Side-chain swaps in a nanobody against a YopX domain protein

A leucine on one of the target's strands lies amid a site made of both strands and loops, with hydrophobic and charged neighbours. The target is a YopX protein domain-containing protein from a Cyclobacteriaceae bacterium, possibly just one domain of it, and the binder is a 122-residue nanobody. All structures and binding outcomes here are computed, and none is measured.

Target sequence: MTRIFKFKAWDITNKQLKRLGAVTLTKGELKLENHIILQFTGYVDKFGQEIYEDDILLSKGEERSRVVWSEEHNSWRLEQNGELVTLTQVFTQTTMRLCNFYEQDI

Starting nanobody: QVQLVESGGGVVQAGGSLRLSCAASGSNFRIINMAWYRQAPGNVRRLVAAINFIEGNTNYEDSVRGRFTISRDNAENTVSLQMNSLKPEDTAIYYCNVYRRDLLRGSTANSWGQGTQVTVSS

Predicted structure:
Amino acid sequence: MTRIFKFKAWDITNKQLKRLGAVTLTKGELKLENHIILQFTGYVDKFGQEIYEDDILLSKGEERSRVVWSEEHNSWRLEQNGELVTLTQVFTQTTMRLCNFYEQDI
Amino acid sequence: QVQLVESGGGVVQAGGSLRLSCAASGSNFRIINMAWYRQAPGNVRRLVAAINFIEGNTNYEDSVRGRFTISRDNAENTVSLQMNSLKPEDTAIYYCNVYRRDLLRGSTANSWGQGTQVTVSS
């Protein structure tokens, strides 16, 4: 079984979300100037849409959640109204991906 | 504020078609997603179809896939739901939903229409 590593990047300059293609790593680090790197979580939503870091999900109760990396828990979590809850595939299969956090034009 | 106006509901024979429409009006907002939900008597409101305004992709509940089509009108903030091959189990109140960003406040929110009745007789 092979884990799949996929990334998107938020282009800060052009305000555009992009799937990353060929890139060069420096000492194993993925960095792009003026881009925010967003990692694939390995989870999909109810419709099979891939869920990336900082994606906004709509859940069964019409609640919205942001997918975040929690350094405290060393894991993917859902941020809901300032609280962190566990992210699981069972839960994400009840959700719909709406957009990425950065696409909301903050 | 964002206001939603649904239209196109009615009574139709099984096998028939209806087209629902939902127009979002107001100022200083950007639509992220629009969707149709439906609520049959004695049941909870459930997603039917959704269209993403950023990526343009559409999503359908399994029971309507291949029969219903959600689409976005040209430059208007209007979505339509073409409902073909209608069945009695499609009878429900259909609600339009919009998820949008308030450009003045920077916040996001959902807004709901008042609902439009669809009745499919056998």
């Amino acid at each position: 079984m092979t884990r799949i590593f996929k990334f998107k990047a938020w282009d800060i300059t052009n305000k555009q979300l992009k799937r990353l293609g060929a890139v060069t790593l420096t000492k194993g680090e993925l960095k792009l100037e003026n881009h925010i790197i967003l990692q694939f979580t390995g989870y999909v939503d109810k419709f099979g849409q891939e869920i990336y870091e900082d994606d906004i999900l709509l859940s069964k109760g019409e609640e919205r959640s942001r997918v975040v990396w929690s350094e405290e828990h060393n894991s993917w979590r859902l941020e809901q109204n300032g609280e962190l809850v566990t992210l699981t595939q069972v839960f994400t299969q009840t959700t719909m991906r709406l957009c990425n956090f950065y696409e909301q034009d903050i | 504020q964002v206001q939603l106006v649904e239209s196109g509901g009615g009574v139709v024979q099984a096998g028939g078609s209806l087209r629902l429409s939902c127009a979002a009006s107001g100022s200083n907002f950007r639509i992220i997603n629009m969707a149709w939900y439906r609520q049959a008597p004695g049941n909870v409101r459930r997603l039917v179809a959704a269209i993403n305004f950023i990526e343009g992709n559409t999503n359908y509940e399994d029971s309507v896939r291949g029969r219903f089509t959600i689409s976005r009108d040209n430059a208007e903030n209007t979505v339509s739901l073409q409902m073909n091959s209608l069945k009695p189990e499609d009878t429900a109140i259909y609600y339009c939903n919009v998820y949008r960003r308030d450009l003045l406040r920077g916040s996001t929110a959902n807004s709901w229409g008042q609902g439009t009745q669809v009745t499919v007789s056998s």

Numbering runs sequentially along each chain and follows no antibody scheme. The leucine is target Leu98, which meets all three of the nanobody's CDR loops. Every swap is in the binder, and each candidate is built from and compared with the incumbent, the best design so far.

What happens to binding when the binder carries Asn57 to Ile?

Prediction: Binding probably stays level. Asn57 in CDR2 hydrogen-bonds to target Gln49, which isoleucine can only graze. Binder Asn59 picks up a hydrogen bond to Gln49 and Arg101 gains a salt bridge with target Asp105, while binder Thr108 loses its backbone bond to target Arg64. These changes may cancel, and the starting design remains the incumbent.

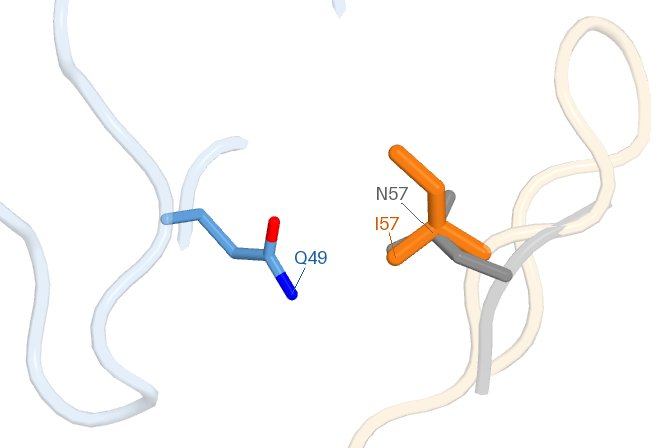
Asn57 to Ile beside target Gln49, with the old side chain gray, the new one orange and target residues blue, as in all close-ups. Throughout, dashed lines are the polar contacts of just the one model drawn; some don't hold up in repeat predictions, and the text doesn't count them.

Which way does binding move with Arg101 to Tyr and Leu103 to Arg?

Prediction: Upward; binding improves. In CDR3, Arg101 lies against target Gln104, Asp105 and Ile106 and hydrogen-bonds to the Gln104 backbone. Tyrosine gives up that bond and Ile106 but still rests on Gln104 and Asp105. Leu103 has no lasting contact, whereas Arg103 just reaches target Asp105 and Ile106. A flat ring with a positive charge nearby may suit this acidic loop, though neither swap is tested alone. Both are carried forward.

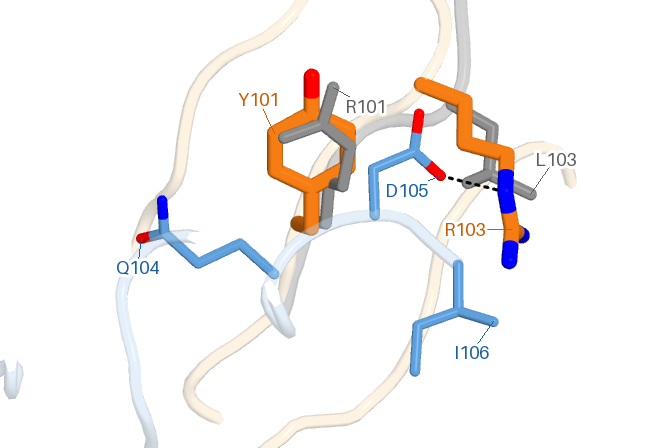
Arg101 to Tyr and Leu103 to Arg, with target Gln104, Asp105 and Ile106.

What do Ala50 to Phe, Asn59 to Phe, Tyr101 to Met and Asn110 to Lys do to affinity?

Prediction: They lower it sharply. In the incumbent's CDR2, Ala50 sits on target Met96 and Asn59 on target Phe47. In CDR3, Tyr101 covers target Gln104 and Asp105, and Asn110 brushes target Gly61 and Glu62. The candidate cannot be placed reliably. Two new rings may crowd the CDR2 face, but any of the four swaps could be responsible.

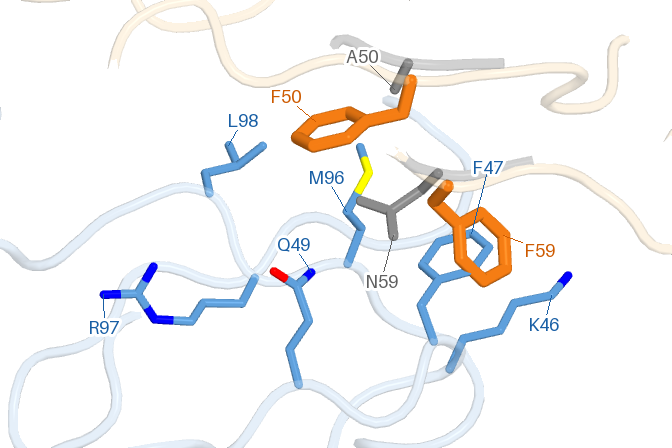
Asn59 to Phe and Ala50 to Phe, laid onto the earlier pose, near target Phe47, Gln49 and Met96.

Would Tyr101 to Ile be a step backward?

Prediction: Yes, binding worsens greatly. This swap alone leaves no trustworthy model of the complex. Tyrosine, like the original arginine, has a long reach and a flat, partly polar end to lay against target Gln104 and Asp105. Short, branched, nonpolar isoleucine probably cannot fill that role. Tyr101 stays.

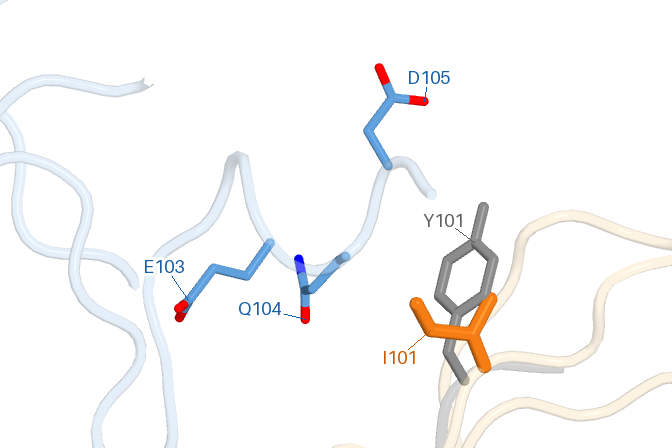
Tyr101 to Ile, with target Glu103, Gln104 and Asp105.

Is binding worse or better with Ala50 to Gly and Asn59 to Ser?

Prediction: Much worse. Both side chains shrink, and no dependable binding arrangement emerges. Glycine removes the methyl group that touches target Met96, and serine offers target Phe47 less surface than asparagine does. Lost packing is a plausible cause, although the two effects cannot be separated.

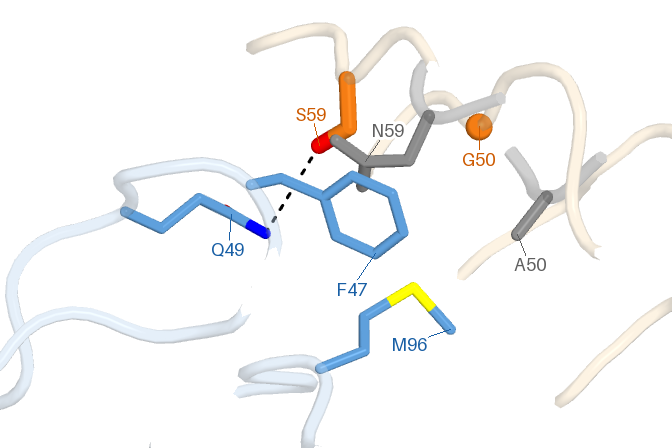
Asn59 to Ser and Ala50 to Gly, with target Phe47, Gln49 and Met96.

What happens to binding when the binder carries Asn52 to Asp and Arg103 to Thr?

Prediction: Binding probably deteriorates badly. Asn52 in CDR2 hydrogen-bonds to the backbone of target Leu98. Aspartate, similar in shape but lacking the amide donor, makes only glancing contact there. Thr103 loses the arginine's light touch on target Asp105 and Ile106, and the binder settles in a different pose. Both swaps also make the binder more negative near an acidic loop, which may contribute. Neither is kept.

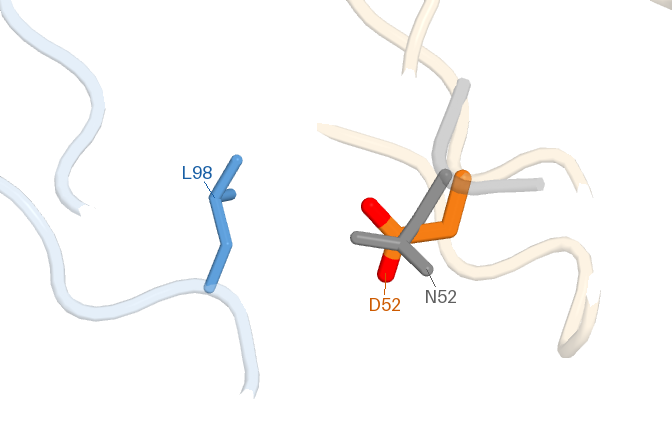
Asn52 to Asp beside target Leu98, with the old binder laid onto the new pose.

For the Tyr99 to His variant, what is the direction of any change in binding?

Prediction: Steeply downward. Tyr99 in CDR3 lies against target Arg64 and Leu98, and with histidine the binder's position becomes uncertain. The smaller, more polar ring may be a poor partner for that leucine and arginine. Since this is the only swap, the loss belongs to it, and the incumbent stands.

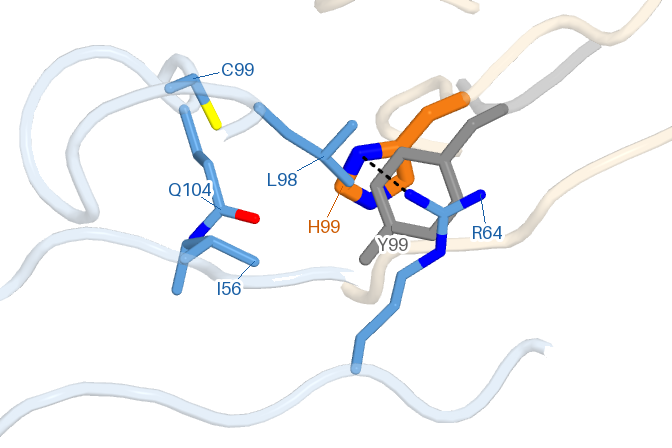
Tyr99 to His, with target Arg64, Leu98 and their neighbours.

What do Ala109 to Gln and Asn110 to Gly do to affinity?

Prediction: They raise it. In CDR3, Ala109 has no regular partner, while Gln109 skims target Arg64. Gly110 gives up the asparagine's faint contact with target Gly61 and Glu62. Nearby, binder Tyr99 now meets target Leu58, and binder Thr108 gains a hydrogen bond to target Gln104. The benefit may therefore be indirect, with flexible glycine perhaps letting the loop settle. Both swaps join the incumbent.

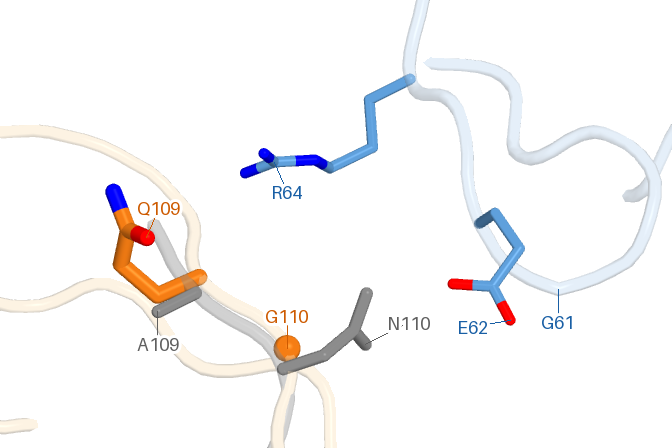
Asn110 to Gly and Ala109 to Gln, with target Gly61, Glu62 and Arg64.

Would Arg30 to Met, Asn52 to Arg, Tyr101 to Asn and Arg103 to Gln be a step backward?

Prediction: Yes, a long one. In the incumbent, Arg30 of CDR1 hydrogen-bonds to the backbone of target Glu103 and touches target Ile106, and Arg103 now forms a salt bridge with target Asp105. The swaps remove both positive charges, shrink residue 101 and put a long side chain where Asn52 bonds to target Leu98. No credible complex results, and no single cause can be picked out.

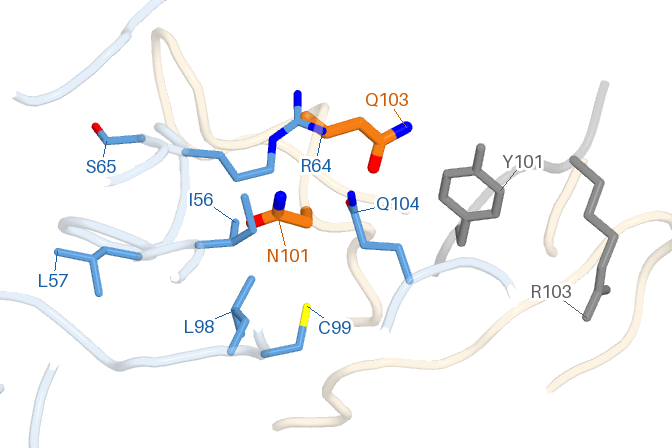
Tyr101 to Asn and Arg103 to Gln, laid onto the earlier pose, with target Arg64, Leu98 and Gln104 among the residues drawn.

Is binding worse or better with Glu55 to Gln, Tyr99 to Leu, Arg103 to Tyr and Thr108 to Ser?

Prediction: Far worse. Glu55 in CDR2 pairs with target Arg97, and Arg103 with target Asp105, and neutral replacements cannot keep these salt bridges. Leu99 and Ser108 also offer less surface where the incumbent packs against target Arg64. Glutamine should ease the repulsion between binder Glu55 and target Glu103, yet the candidate finds no convincing fit. The blame cannot be divided.

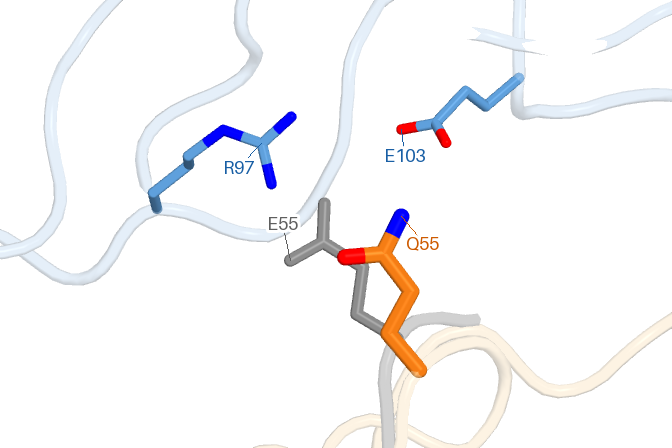
Glu55 to Gln, laid onto the earlier pose, with target Arg97 and Glu103.

What happens to binding when the binder carries Thr108 to Leu?

Prediction: Binding probably improves. Thr108 in CDR3 touches target Arg64, bonds to it through the backbone and hydrogen-bonds to target Gln104. Leucine keeps the backbone bond and trades the Gln104 bond for packing against target Ile56, Arg64 and Gln104. Binder Ile32 also gains contact with Gln104, and binder Tyr99 and Trp112 with target Gly61. A larger nonpolar side chain seems to suit the patch formed by Ile56 and the stems of its polar neighbours. Leu108 is kept.

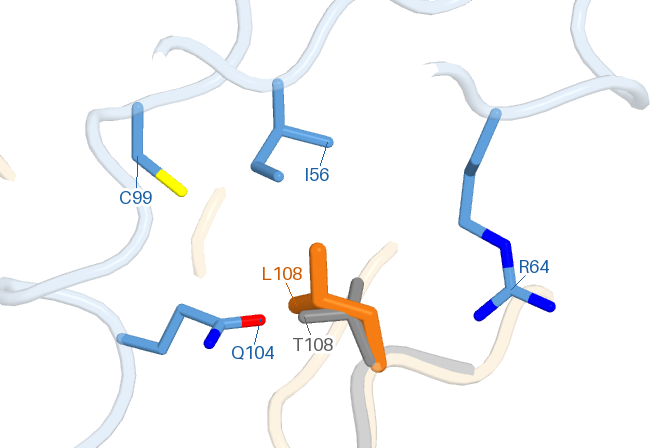
Thr108 to Leu, with target Ile56, Arg64, Cys99 and Gln104.

Which way does binding move with Ile32 to Gln and Tyr99 to Arg?

Prediction: Downward, by a wide margin. Ile32 in CDR1 rests on target Leu98, Cys99 and Gln104. Tyr99 now spans target Leu58, Gly61, Arg64 and Leu98 and hydrogen-bonds to the backbone of Gly61 and Glu62. The candidate has no well-defined docking position. Polar groups on the hydrophobic centre may explain this, as may a positive charge beside target Arg64.

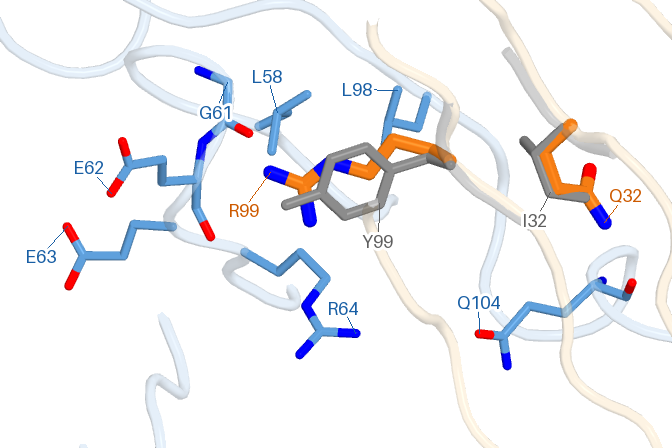
Tyr99 to Arg and Ile32 to Gln, laid onto the earlier pose, near target Leu58, Arg64, Leu98 and Gln104.

What do Asn59 to Phe and Leu108 to Asp do to affinity?

Prediction: They lower it greatly. A ring at 59 might stack on target Phe47, and aspartate might pair with target Arg64, but the complex cannot be modelled with any assurance. Asp108 would put a charge where leucine covers target Ile56, which is probably costly. Phe59 appears in an earlier losing candidate too, so it also remains suspect.

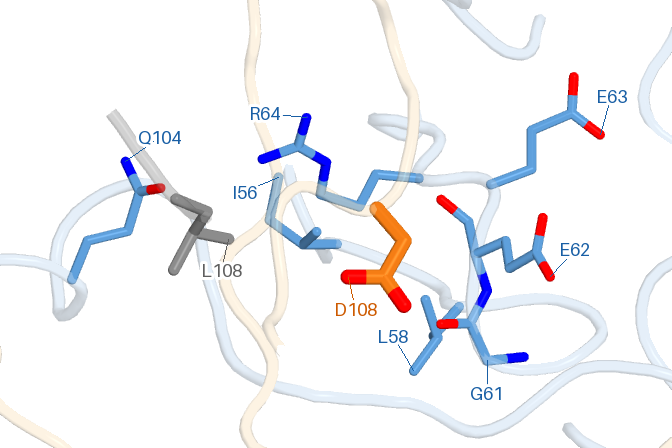
Leu108 to Asp, laid onto the earlier pose, near target Ile56, Arg64 and Gln104.

Would Arg30 to Phe, Asn33 to Ser, Glu55 to Asp and Tyr101 to Phe be a step backward?

Prediction: Yes, binding worsens severely. Phe30 cannot make the arginine's side-chain hydrogen bond to target Glu103, and Ser33 in CDR1 offers less to target Leu98 than asparagine does. Asp55 keeps its charge but may fall short of target Arg97, while Phe101 drops the hydroxyl beside target Gln104 and Asp105. With no reliable placement to inspect, the cause stays open.

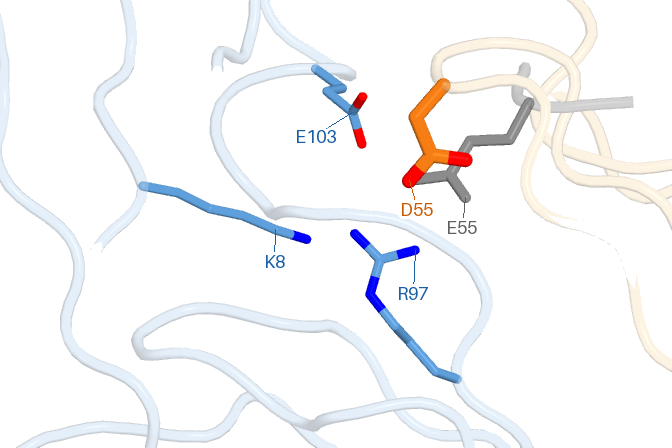
Glu55 to Asp, with target Lys8, Arg97 and Glu103.

Is binding worse or better with Asn33 to Leu, Thr58 to Gln, Tyr99 to Thr and Arg100 to Phe?

Prediction: Better. Leu33 keeps the contact with target Leu98 and makes it nonpolar, a likely advantage. Thr99 retains only Leu98 from the tyrosine's broad footprint, but binder Asn97 now bonds to the backbone of target Gly61, and framework Leu47 packs against target Met96. Positions 58 in CDR2 and 100 in CDR3 have no persistent target contact before or after. Tyr99 is evidently replaceable in this setting, though the contacts do not fully explain the gain. All four swaps are carried forward.

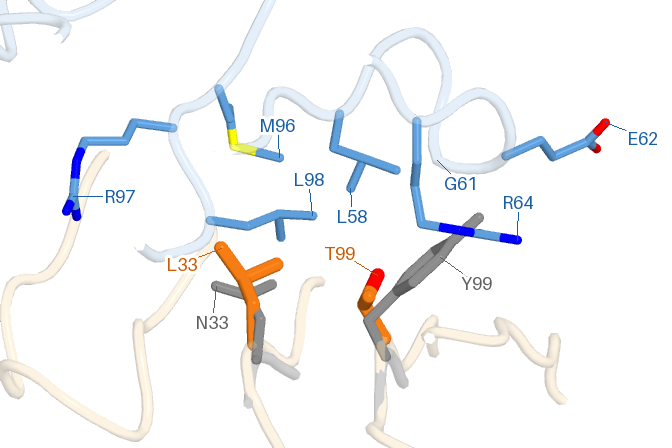
Tyr99 to Thr and Asn33 to Leu, near target Gly61, Arg64, Met96 and Leu98.

What happens to binding when the binder carries Ala50 to Leu and Asn59 to Leu?

Prediction: Binding probably deteriorates sharply. Leu59 lies against target Phe47 and Gln49, but Leu50 loses the alanine's contact with target Met96 and only grazes Gln49. Farther off, binder Ile32 leaves target Leu98, and framework Tyr37 loses its packing and hydrogen bond with target Gly61. The added bulk may prevent close seating, so the incumbent stays.

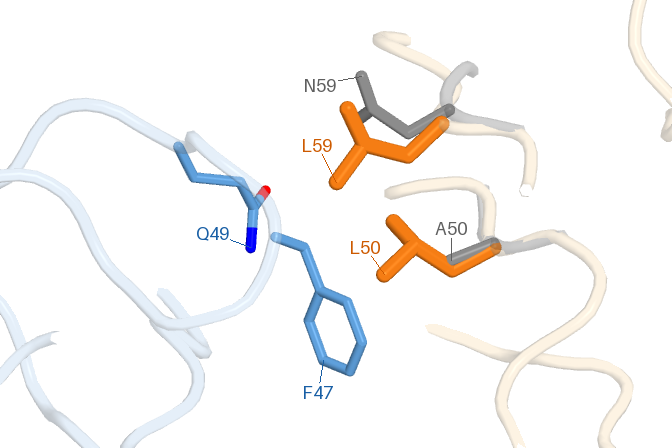
Asn59 to Leu and Ala50 to Leu, with target Phe47 and Gln49 and the old binder laid onto the new pose.

The best design overall is that incumbent, predicted to bind far better than the start, with a confidently modelled interface. It carries Leu33, Gln58, Thr99, Phe100, Tyr101, Arg103, Leu108, Gln109 and Gly110.

Final nanobody: QVQLVESGGGVVQAGGSLRLSCAASGSNFRIILMAWYRQAPGNVRRLVAAINFIEGNQNYEDSVRGRFTISRDNAENTVSLQMNSLKPEDTAIYYCNVTFYDRLRGSLQGSWGQGTQVTVSS

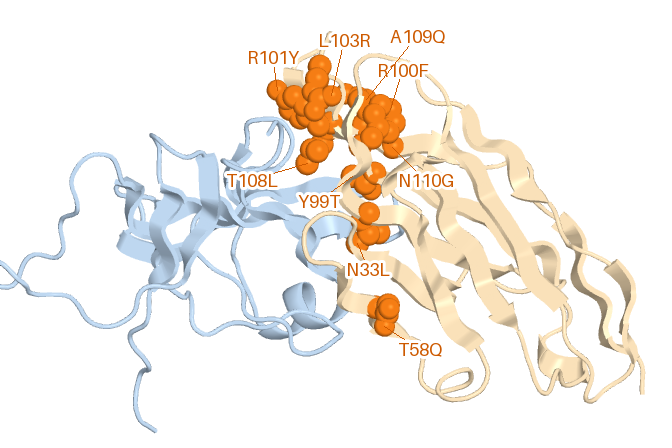
The whole final complex, with the target pale blue, the binder pale orange and side chains that differ from the start as orange spheres.

The predictions favor nonpolar cover over the target's hydrophobic strand residues. Binder Ile32, Leu33 and Thr99 surround target Leu98, and binder Leu108 packs against target Ile56, Arg64 and Gln104. Leu108 is the only improvement traced to a single swap.

Around this centre, the favored designs have matched polar partners. Binder Asn52 bonds to the backbone of target Leu98, and binder Tyr37 and Asn97 to that of target Gly61. Binder Glu55 and Glu61 pair with target Arg97 and Lys46. Along the target's acidic loop from Glu103 to Ile106 lie binder Arg30, Tyr101 and Arg103, supplying positive charge and a flat ring. Position 57 tolerates losing its hydrogen bond.

The predictions argue most directly against isoleucine at binder position 101 and histidine at 99. They also favor keeping Ala50 and Asn59 opposite target Met96 and Phe47, since both larger and smaller pairs fare badly. On weaker evidence from combined swaps, they discourage replacing Asn52, neutralizing the salt bridges, or placing polar or charged groups on the hydrophobic contacts through Gln32, Arg99 or Asp108.